# Mutating a nanobody against a PqqD family protein

The target is a PqqD family protein from Myxococcia.

Target sequence: MSGKQAKGGGKAKGGGKERRYRRHPDVAHRIIDGTAVIVVPATQSMHTLNEVGSFIWQSCEGKTEAEIVEAIVAEFEVDEATARADFAAFAADLIEKKMLVAQQE

Starting nanobody sequence: QVQLQESGGGLVQPGGSLRLSCAASGSFHSIYTIGWYRQVPGKERELVATIKVFASPKFADSARGRFTISRGNAKNTVYLQMNNLKPEDTAVYYCWSGGFIDPDGETWGQGTQVTVSS

In silico complex, binder last:
Amino acid sequence: MSGKQAKGGGKAKGGGKERRYRRHPDVAHRIIDGTAVIVVPATQSMHTLNEVGSFIWQSCEGKTEAEIVEAIVAEFEVDEATARADFAAFAADLIEKKMLVAQQE
Amino acid sequence: QVQLQESGGGLVQPGGSLRLSCAASGSFHSIYTIGWYRQVPGKERELVATIKVFASPKFADSARGRFTISRGNAKNTVYLQMNNLKPEDTAVYYCWSGGFIDPDGETWGQGTQVTVSS
């Protein structure tokens, strides 16, 4: 399904579906001293993220890859291509562990 | 889980060079830090060099200026280029990694022997 291109002021981008990241609906999480602790019932597991992973986790809900990469580049001393590659690997790992989903929306 | 496989060790004369490689397998693992430790029998493992995602490489003082570490942005591979090798560099060299997820759960390779001898 394709949606109509959104129209608005300024630099509106074309409509249609974009891949957006969301926390997996079945997980529970808490942020403890800046560190994410995530319970995943589907795999009967619990995970912690390091500080950088926790920053990304907190930044990613409802966002596209481009928006998340922009947040990483703003926070860390890293170029866009490197941030994109390392985010893609991290996101794939989270998806594999049923902590994150990516959906066309 | 992630498995690390080292290669490139061997016997070399003083002043020589070796390049170690470490390949991570298990494509569902994201690496935050990766690097090299070494161990001489009877001593504790010591850091040689490491790279963290979004940070500059770090080196032990004994390695600075003689060794370089690199990785490809799209690959789970790290290289250690060792130049001007000395007998005191003789050790088992271990690849080591830590992830974004469960950072206390370190992963170690099985090690590759480097021997610097006349």

Every structure and binding outcome described here is computed rather than measured.

Round 1. The starting nanobody receives S30Y, G99Y and P103S and becomes a far poorer predicted binder. Originally, S30 in CDR1 hydrogen-bonds to target D93, while in CDR3, G99 grazes target N50 and P103 rests against it. The variant cannot be placed reliably on the target, perhaps because tyrosines crowd sites that held very small residues. The start remains the running best.

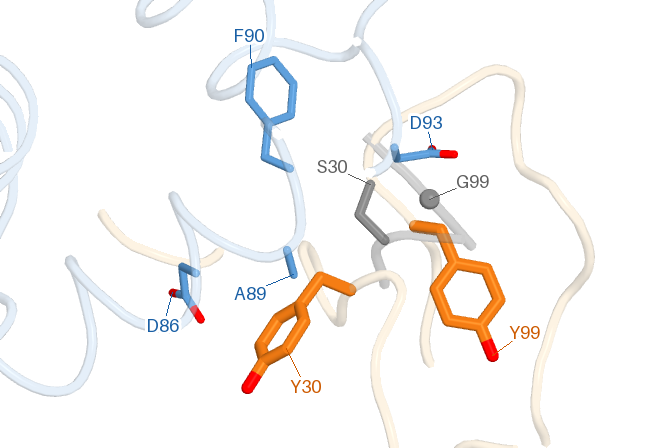
Binder mutations S30Y and G99Y near target D86, A89, F90 and D93, with old side chains gray, new ones orange and target residues blue. Here and below, any dashes link polar atoms that lie close in one sampled model; a bond that most other predictions lack is treated as absent in the text.

Round 2. With F54L and G99A, computed binding goes down sharply. F54 in CDR2 normally sits in a largely hydrophobic patch formed by target V52, I72, F76, V78, A83 and D86. Leucine might fill it less well, or alanine might disturb a CDR3 shape that needs glycine. With no dependable model of the complex, the two cannot be separated.

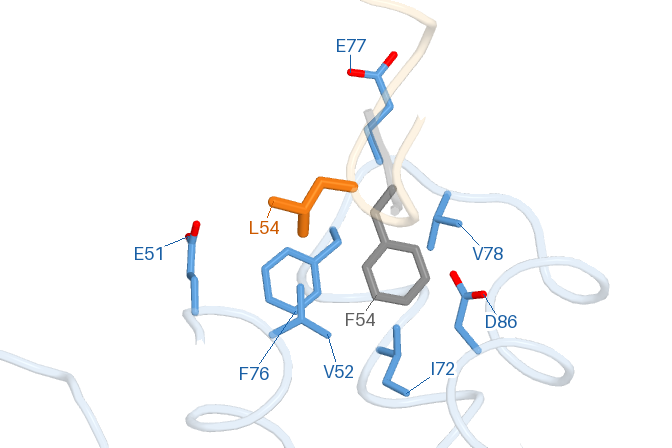
Binder mutation F54L among target V52, I72, F76, V78 and D86.

Round 3. The combination S30Y, Y32R, F54R and I101A comes out far behind in the prediction. In the running best, binder Y32 lies against target N50 and V52, and binder I101 against target H47, L49, F90, D93, L94 and K97. No convincing binding mode emerges. Putting charge near nonpolar surface while trimming the isoleucine plausibly undermines packing in several places.

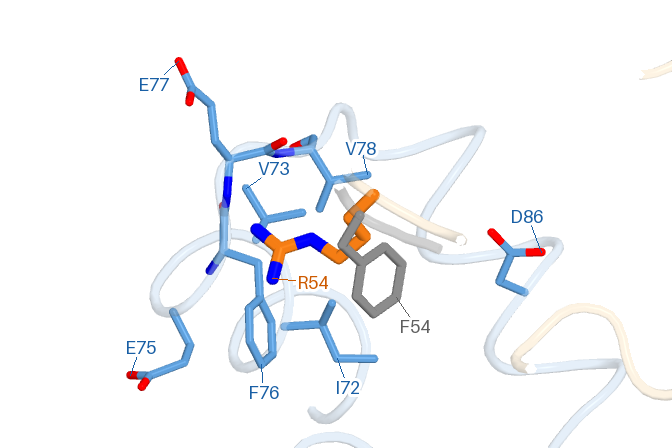
Binder mutation F54R, overlaid on the earlier design's pose, near target I72, F76, V78 and D86.

Round 4. H29N, V53A and F100W together give a better predicted binder, which becomes the running best. Where H29 only brushed target D93, N29 settles against A89, A92 and D93. Binder A53 still meets target D86. W100 keeps the backbone hydrogen bond to target N50 and the packing with F90, and touches G53 in place of V52. Nearby, binder F54 gains a backbone hydrogen bond to target D86 and trades V78 for F87, binder I101 trades target L94 for M99, and binder S30 eases away from target D93. The interface seems to reseat as a whole, and no single mutation can take the credit.

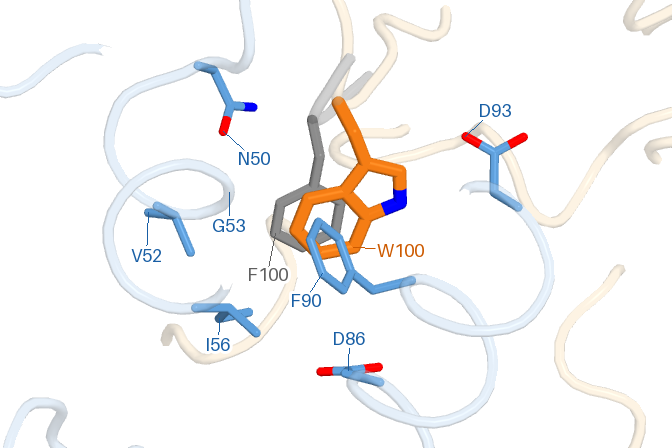
Binder mutation F100W with target N50, V52, G53, D86 and F90.

Round 5. Adding S30Q, Y32V, F54I and I101Y yields a design predicted to bind far more weakly. Its position on the target is uncertain. Valine and isoleucine may not reproduce the packing of the aromatic rings around target V52, and tyrosine may be too bulky where I101 meets target H47, K97 and M99.

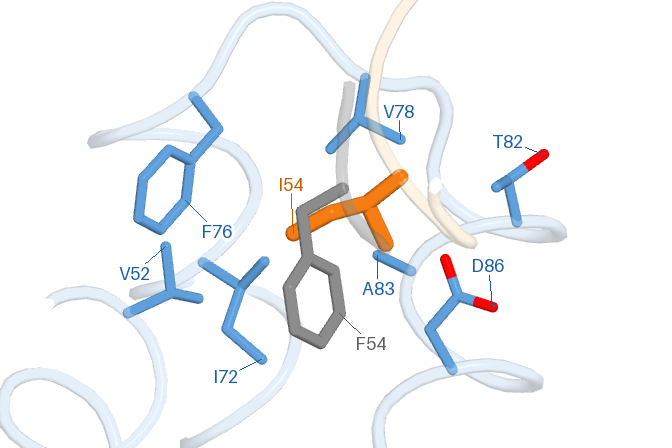
Binder mutation F54I, superimposed on the earlier design's pose, beside target V52, I72, F76 and A83.

Round 6. N29D and D102E send computed binding steeply down. D29 stays against target A89 and A92 but loses D93, as might be expected of neighboring carboxylates. E102 preserves the backbone pairing with target T48 and reaches N50. Charge repulsion is a possible cause, though these modest contact changes do not fully explain so large a drop.

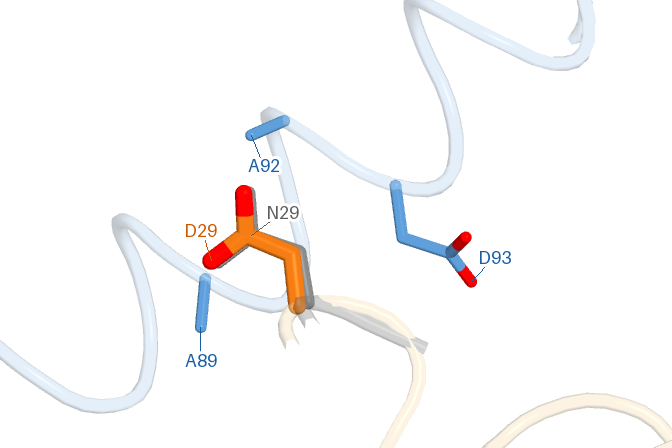
Binder mutation N29D facing target A89, A92 and D93.

Round 7. A variant carrying Y32K, A53G and F54S is a much poorer predicted binder. It has no trustworthy docked arrangement. Serine is probably too small and polar to replace a ring that reaches target V52, I56, I72, F76 and F87. Glycine also removes the methyl group beside target D86, and lysine brings charge toward target V52.

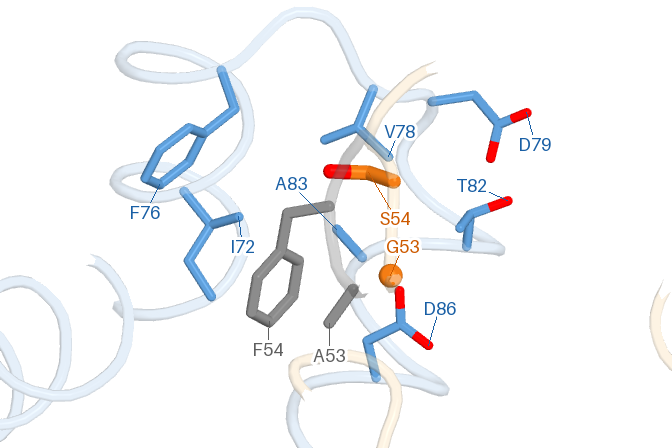
Binder mutations F54S and A53G, laid over the earlier design's pose, near target I72, F76, A83 and D86.

Round 8. With S30E and D102S, the design comes out behind in the prediction. S30 only skims target D93 and K97, whereas E30 forms a salt bridge with K97 but also approaches the like charge of D93, which may cancel the benefit. S102 retains the backbone hydrogen bond with target T48 and leans on that residue, while binder I101 loses target M99. Either mutation could be responsible.

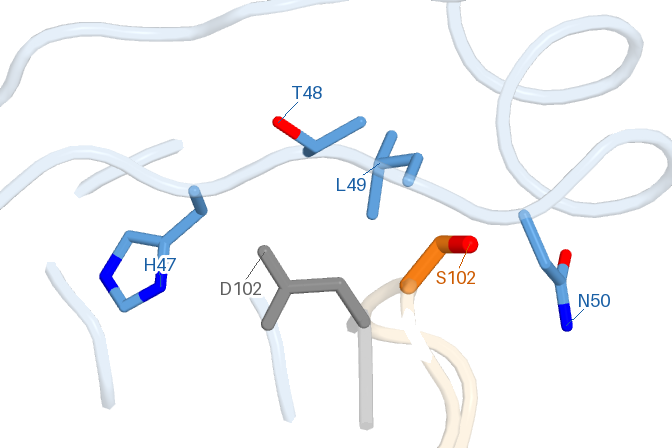
Binder mutation D102S alongside target H47, T48, L49 and N50.

Round 9. After Y32I, W100Q and I101M, the nanobody is predicted to bind much more weakly. The model finds no clear placement for it. Glutamine lacks the broad aromatic face that W100 presents to target G53 and F90, a plausible cost, although the reshaped side chains at binder positions 32 and 101 may also contribute.

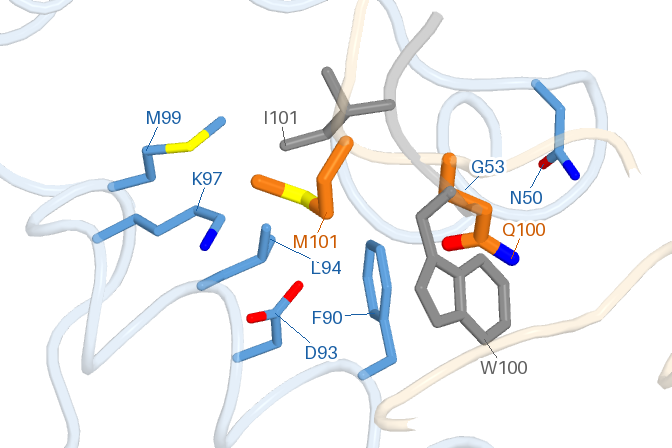
Binder mutations W100Q and I101M near target N50, G53, F90, K97 and M99.

Round 10. Y32F and T33A make computed binding go up, and both join the running best. F32 keeps its ring against target V52 but, in this model, no longer packs against N50. Binder G99 gains a backbone hydrogen bond to that asparagine. Binder position 33 has no stable target contact before or after. Removing the tyrosine hydroxyl may let CDR3 settle near target N50, or alanine may help indirectly.

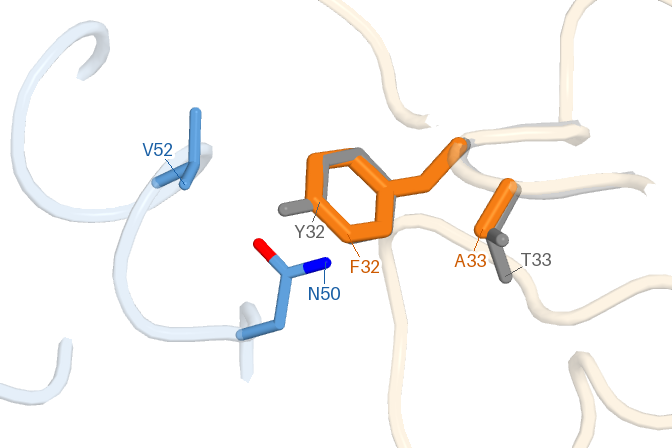
Binder mutations Y32F and T33A with target N50 and V52.

Round 11. The set S30Y, F32W, F54Q and A55L falls far behind in the prediction. No reliable complex is obtained. Glutamine would put a polar amide into the hydrophobic patch that F54 occupies. The other mutations add bulk near target D93, V52 and V78, where room may be limited.

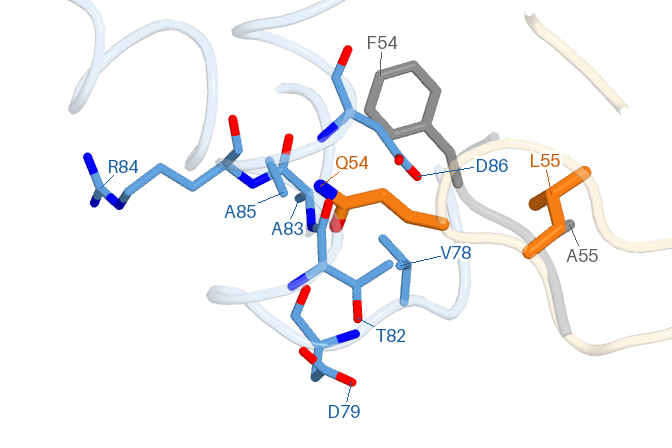
Binder mutations F54Q and A55L, mapped onto the earlier design's pose, near target V78, T82, A83 and D86.

Round 12. Pairing F54W with D102K produces a far poorer predicted binder. Its orientation on the target is unresolved. Tryptophan may overfill the site around target I72 and F76, and lysine reverses the charge of the residue that pairs with the backbone of target T48.

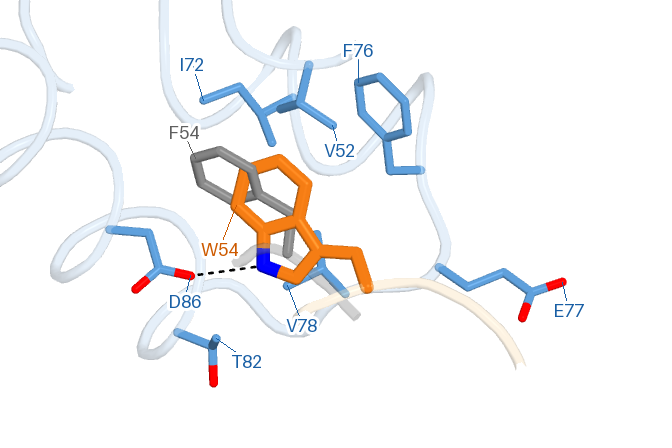
Binder mutation F54W among target V52, I72, F76, V78 and D86.

Round 13. With F28V, F54L, A55G and G98T, the design is predicted to bind more tightly and becomes the running best. L54 gives up target I56 and F87 and picks up V78, keeping the rest of the patch and the backbone hydrogen bond to D86. G55, like the alanine before it, just grazes target V78, and binder positions 28 and 98 make no lasting contact. In CDR3, I101 regains target L94 and D102 recovers its hydrogen bond and packing with target H47, while G99 loses its bond to target N50. The gain may come from loop adjustment. Leucine is evidently acceptable here, so the loss in round 2 may reflect G99A or the different surrounding sequence.

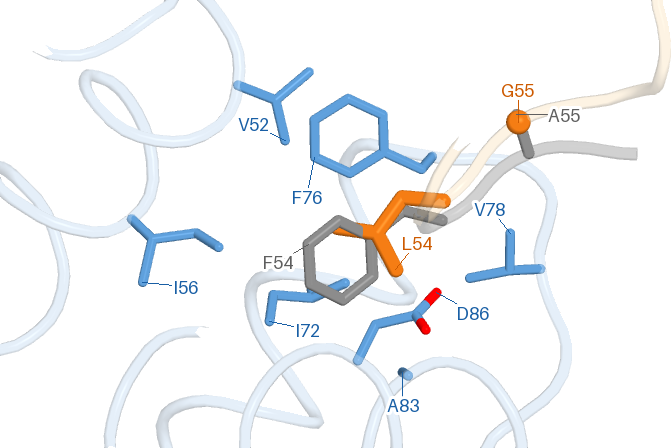
Binder mutations F54L and A55G with target V52, I56, I72, F76, V78 and D86.

Round 14. Computed binding goes far down with L54P and I101A. P54 still touches target V52, I72, F76 and V78 but loses A83 and D86, including the backbone hydrogen bond, for which proline has no amide hydrogen. A101 retains only target L49, giving up H47, L94, K97 and M99. Binder D102 also loses target H47 and its side-chain bond to the T48 backbone. New packing of binder N29 on target D93 and binder W100 on target V52 apparently cannot compensate.

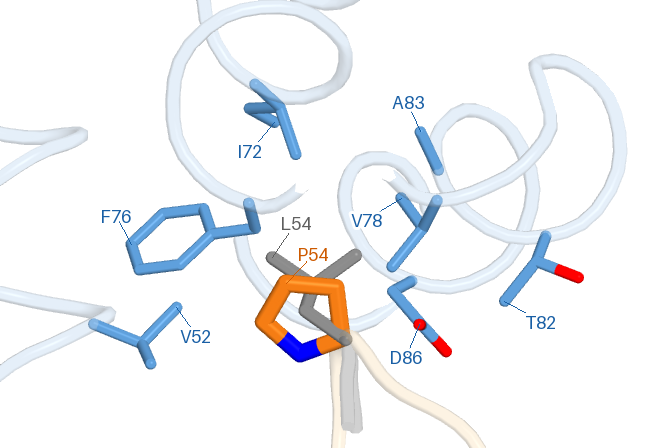
Binder mutation L54P beside target V52, I72, F76, V78, A83 and D86.

Round 15. N29G, S30K, G99E and P103T leave the design far behind in the prediction. G29 only brushes the helix where N29 rested on target A89 and A92, and K30 puts a positive charge near target K97. E99 and T103 contact target N50 much as their predecessors do. Binder W100 gains target V52, G53 and I56, but lost CDR1 packing, repulsion or strain in CDR3 may outweigh this.

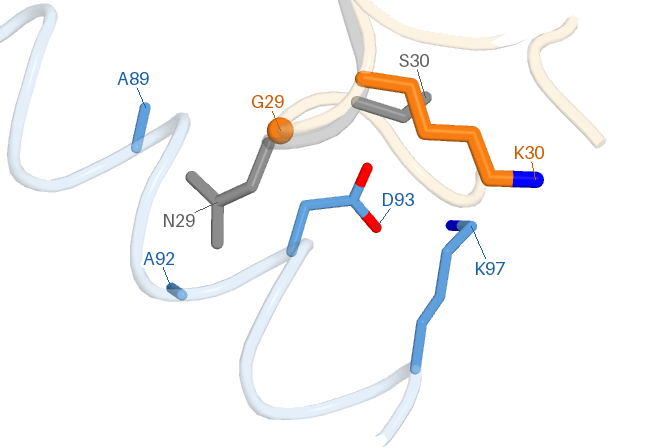
Binder mutations N29G and S30K facing target A89, A92, D93 and K97.

Round 16. The variant with S30W and W100F is predicted to bind far more weakly. It lacks a well-defined position on the target. Phenylalanine offers less surface than W100 to target D86 and F90, but it fits in the starting design. Suspicion therefore leans toward the large tryptophan beside target D93 and K97, though neither mutation is tested alone.

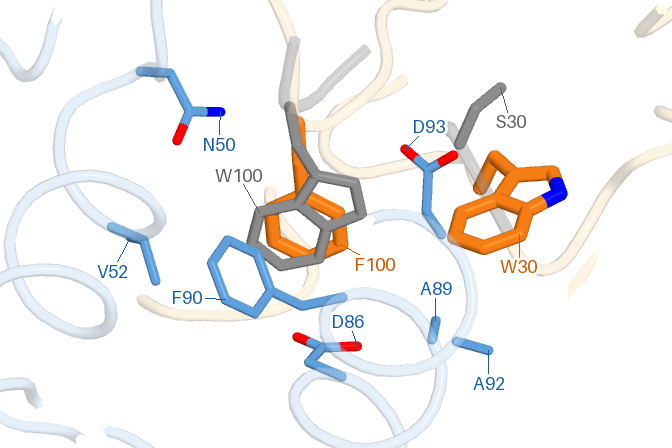
Binder mutations W100F and S30W near target N50, D86, F90 and D93.

The overall best is the design from round 13, a far better predicted binder than the start, with a confidently modelled interface. It carries F28V, H29N, Y32F, T33A, V53A, F54L, A55G, G98T and F100W.

Final nanobody sequence: QVQLQESGGGLVQPGGSLRLSCAASGSVNSIFAIGWYRQVPGKERELVATIKALGSPKFADSARGRFTISRGNAKNTVYLQMNNLKPEDTAVYYCWSTGWIDPDGETWGQGTQVTVSS

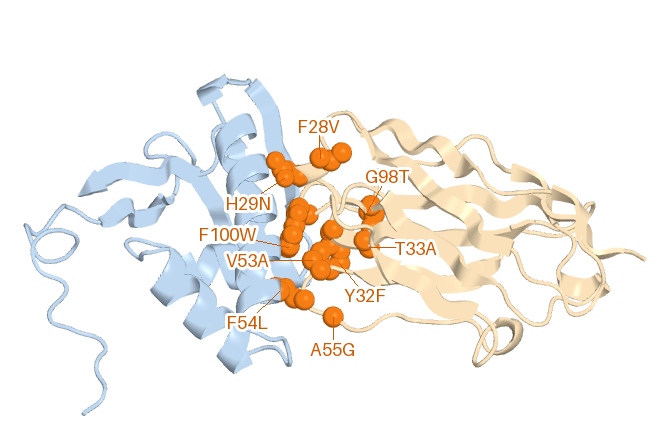
The whole final complex, with the target pale blue, the binder pale orange and side chains that differ from the start as orange spheres.

The predictions favor hydrophobic anchors in CDR2 and CDR3, supported by backbone hydrogen bonds. Because mutations always come in groups, each positional preference is an inference. Binder position 54 suits leucine or phenylalanine, filling the patch around target V52, I72, F76 and A83, with a backbone able to bond to D86. Position 100 suits an aromatic residue, tryptophan in the best design, against target F90. Isoleucine at 101 spans target H47, L49, L94, K97 and M99. The backbones of binder W100 and D102 pair with target N50 and T48, the aspartate side chain bonds to target H47, and binder P103 rests on target N50.

Around these anchors, the favored binder has a neutral asparagine at 29 against target A89 and A92, phenylalanine at 32 against target V52 and N50, and alanine at 53 beside target D86. It keeps the small S30 and G99, and every variant replacing either comes out behind. The predictions argue against polar residues, proline or tryptophan at binder position 54, against replacing I101 or D102, and against charges at 29 or 30, near target D93 and K97, where either sign can meet repulsion.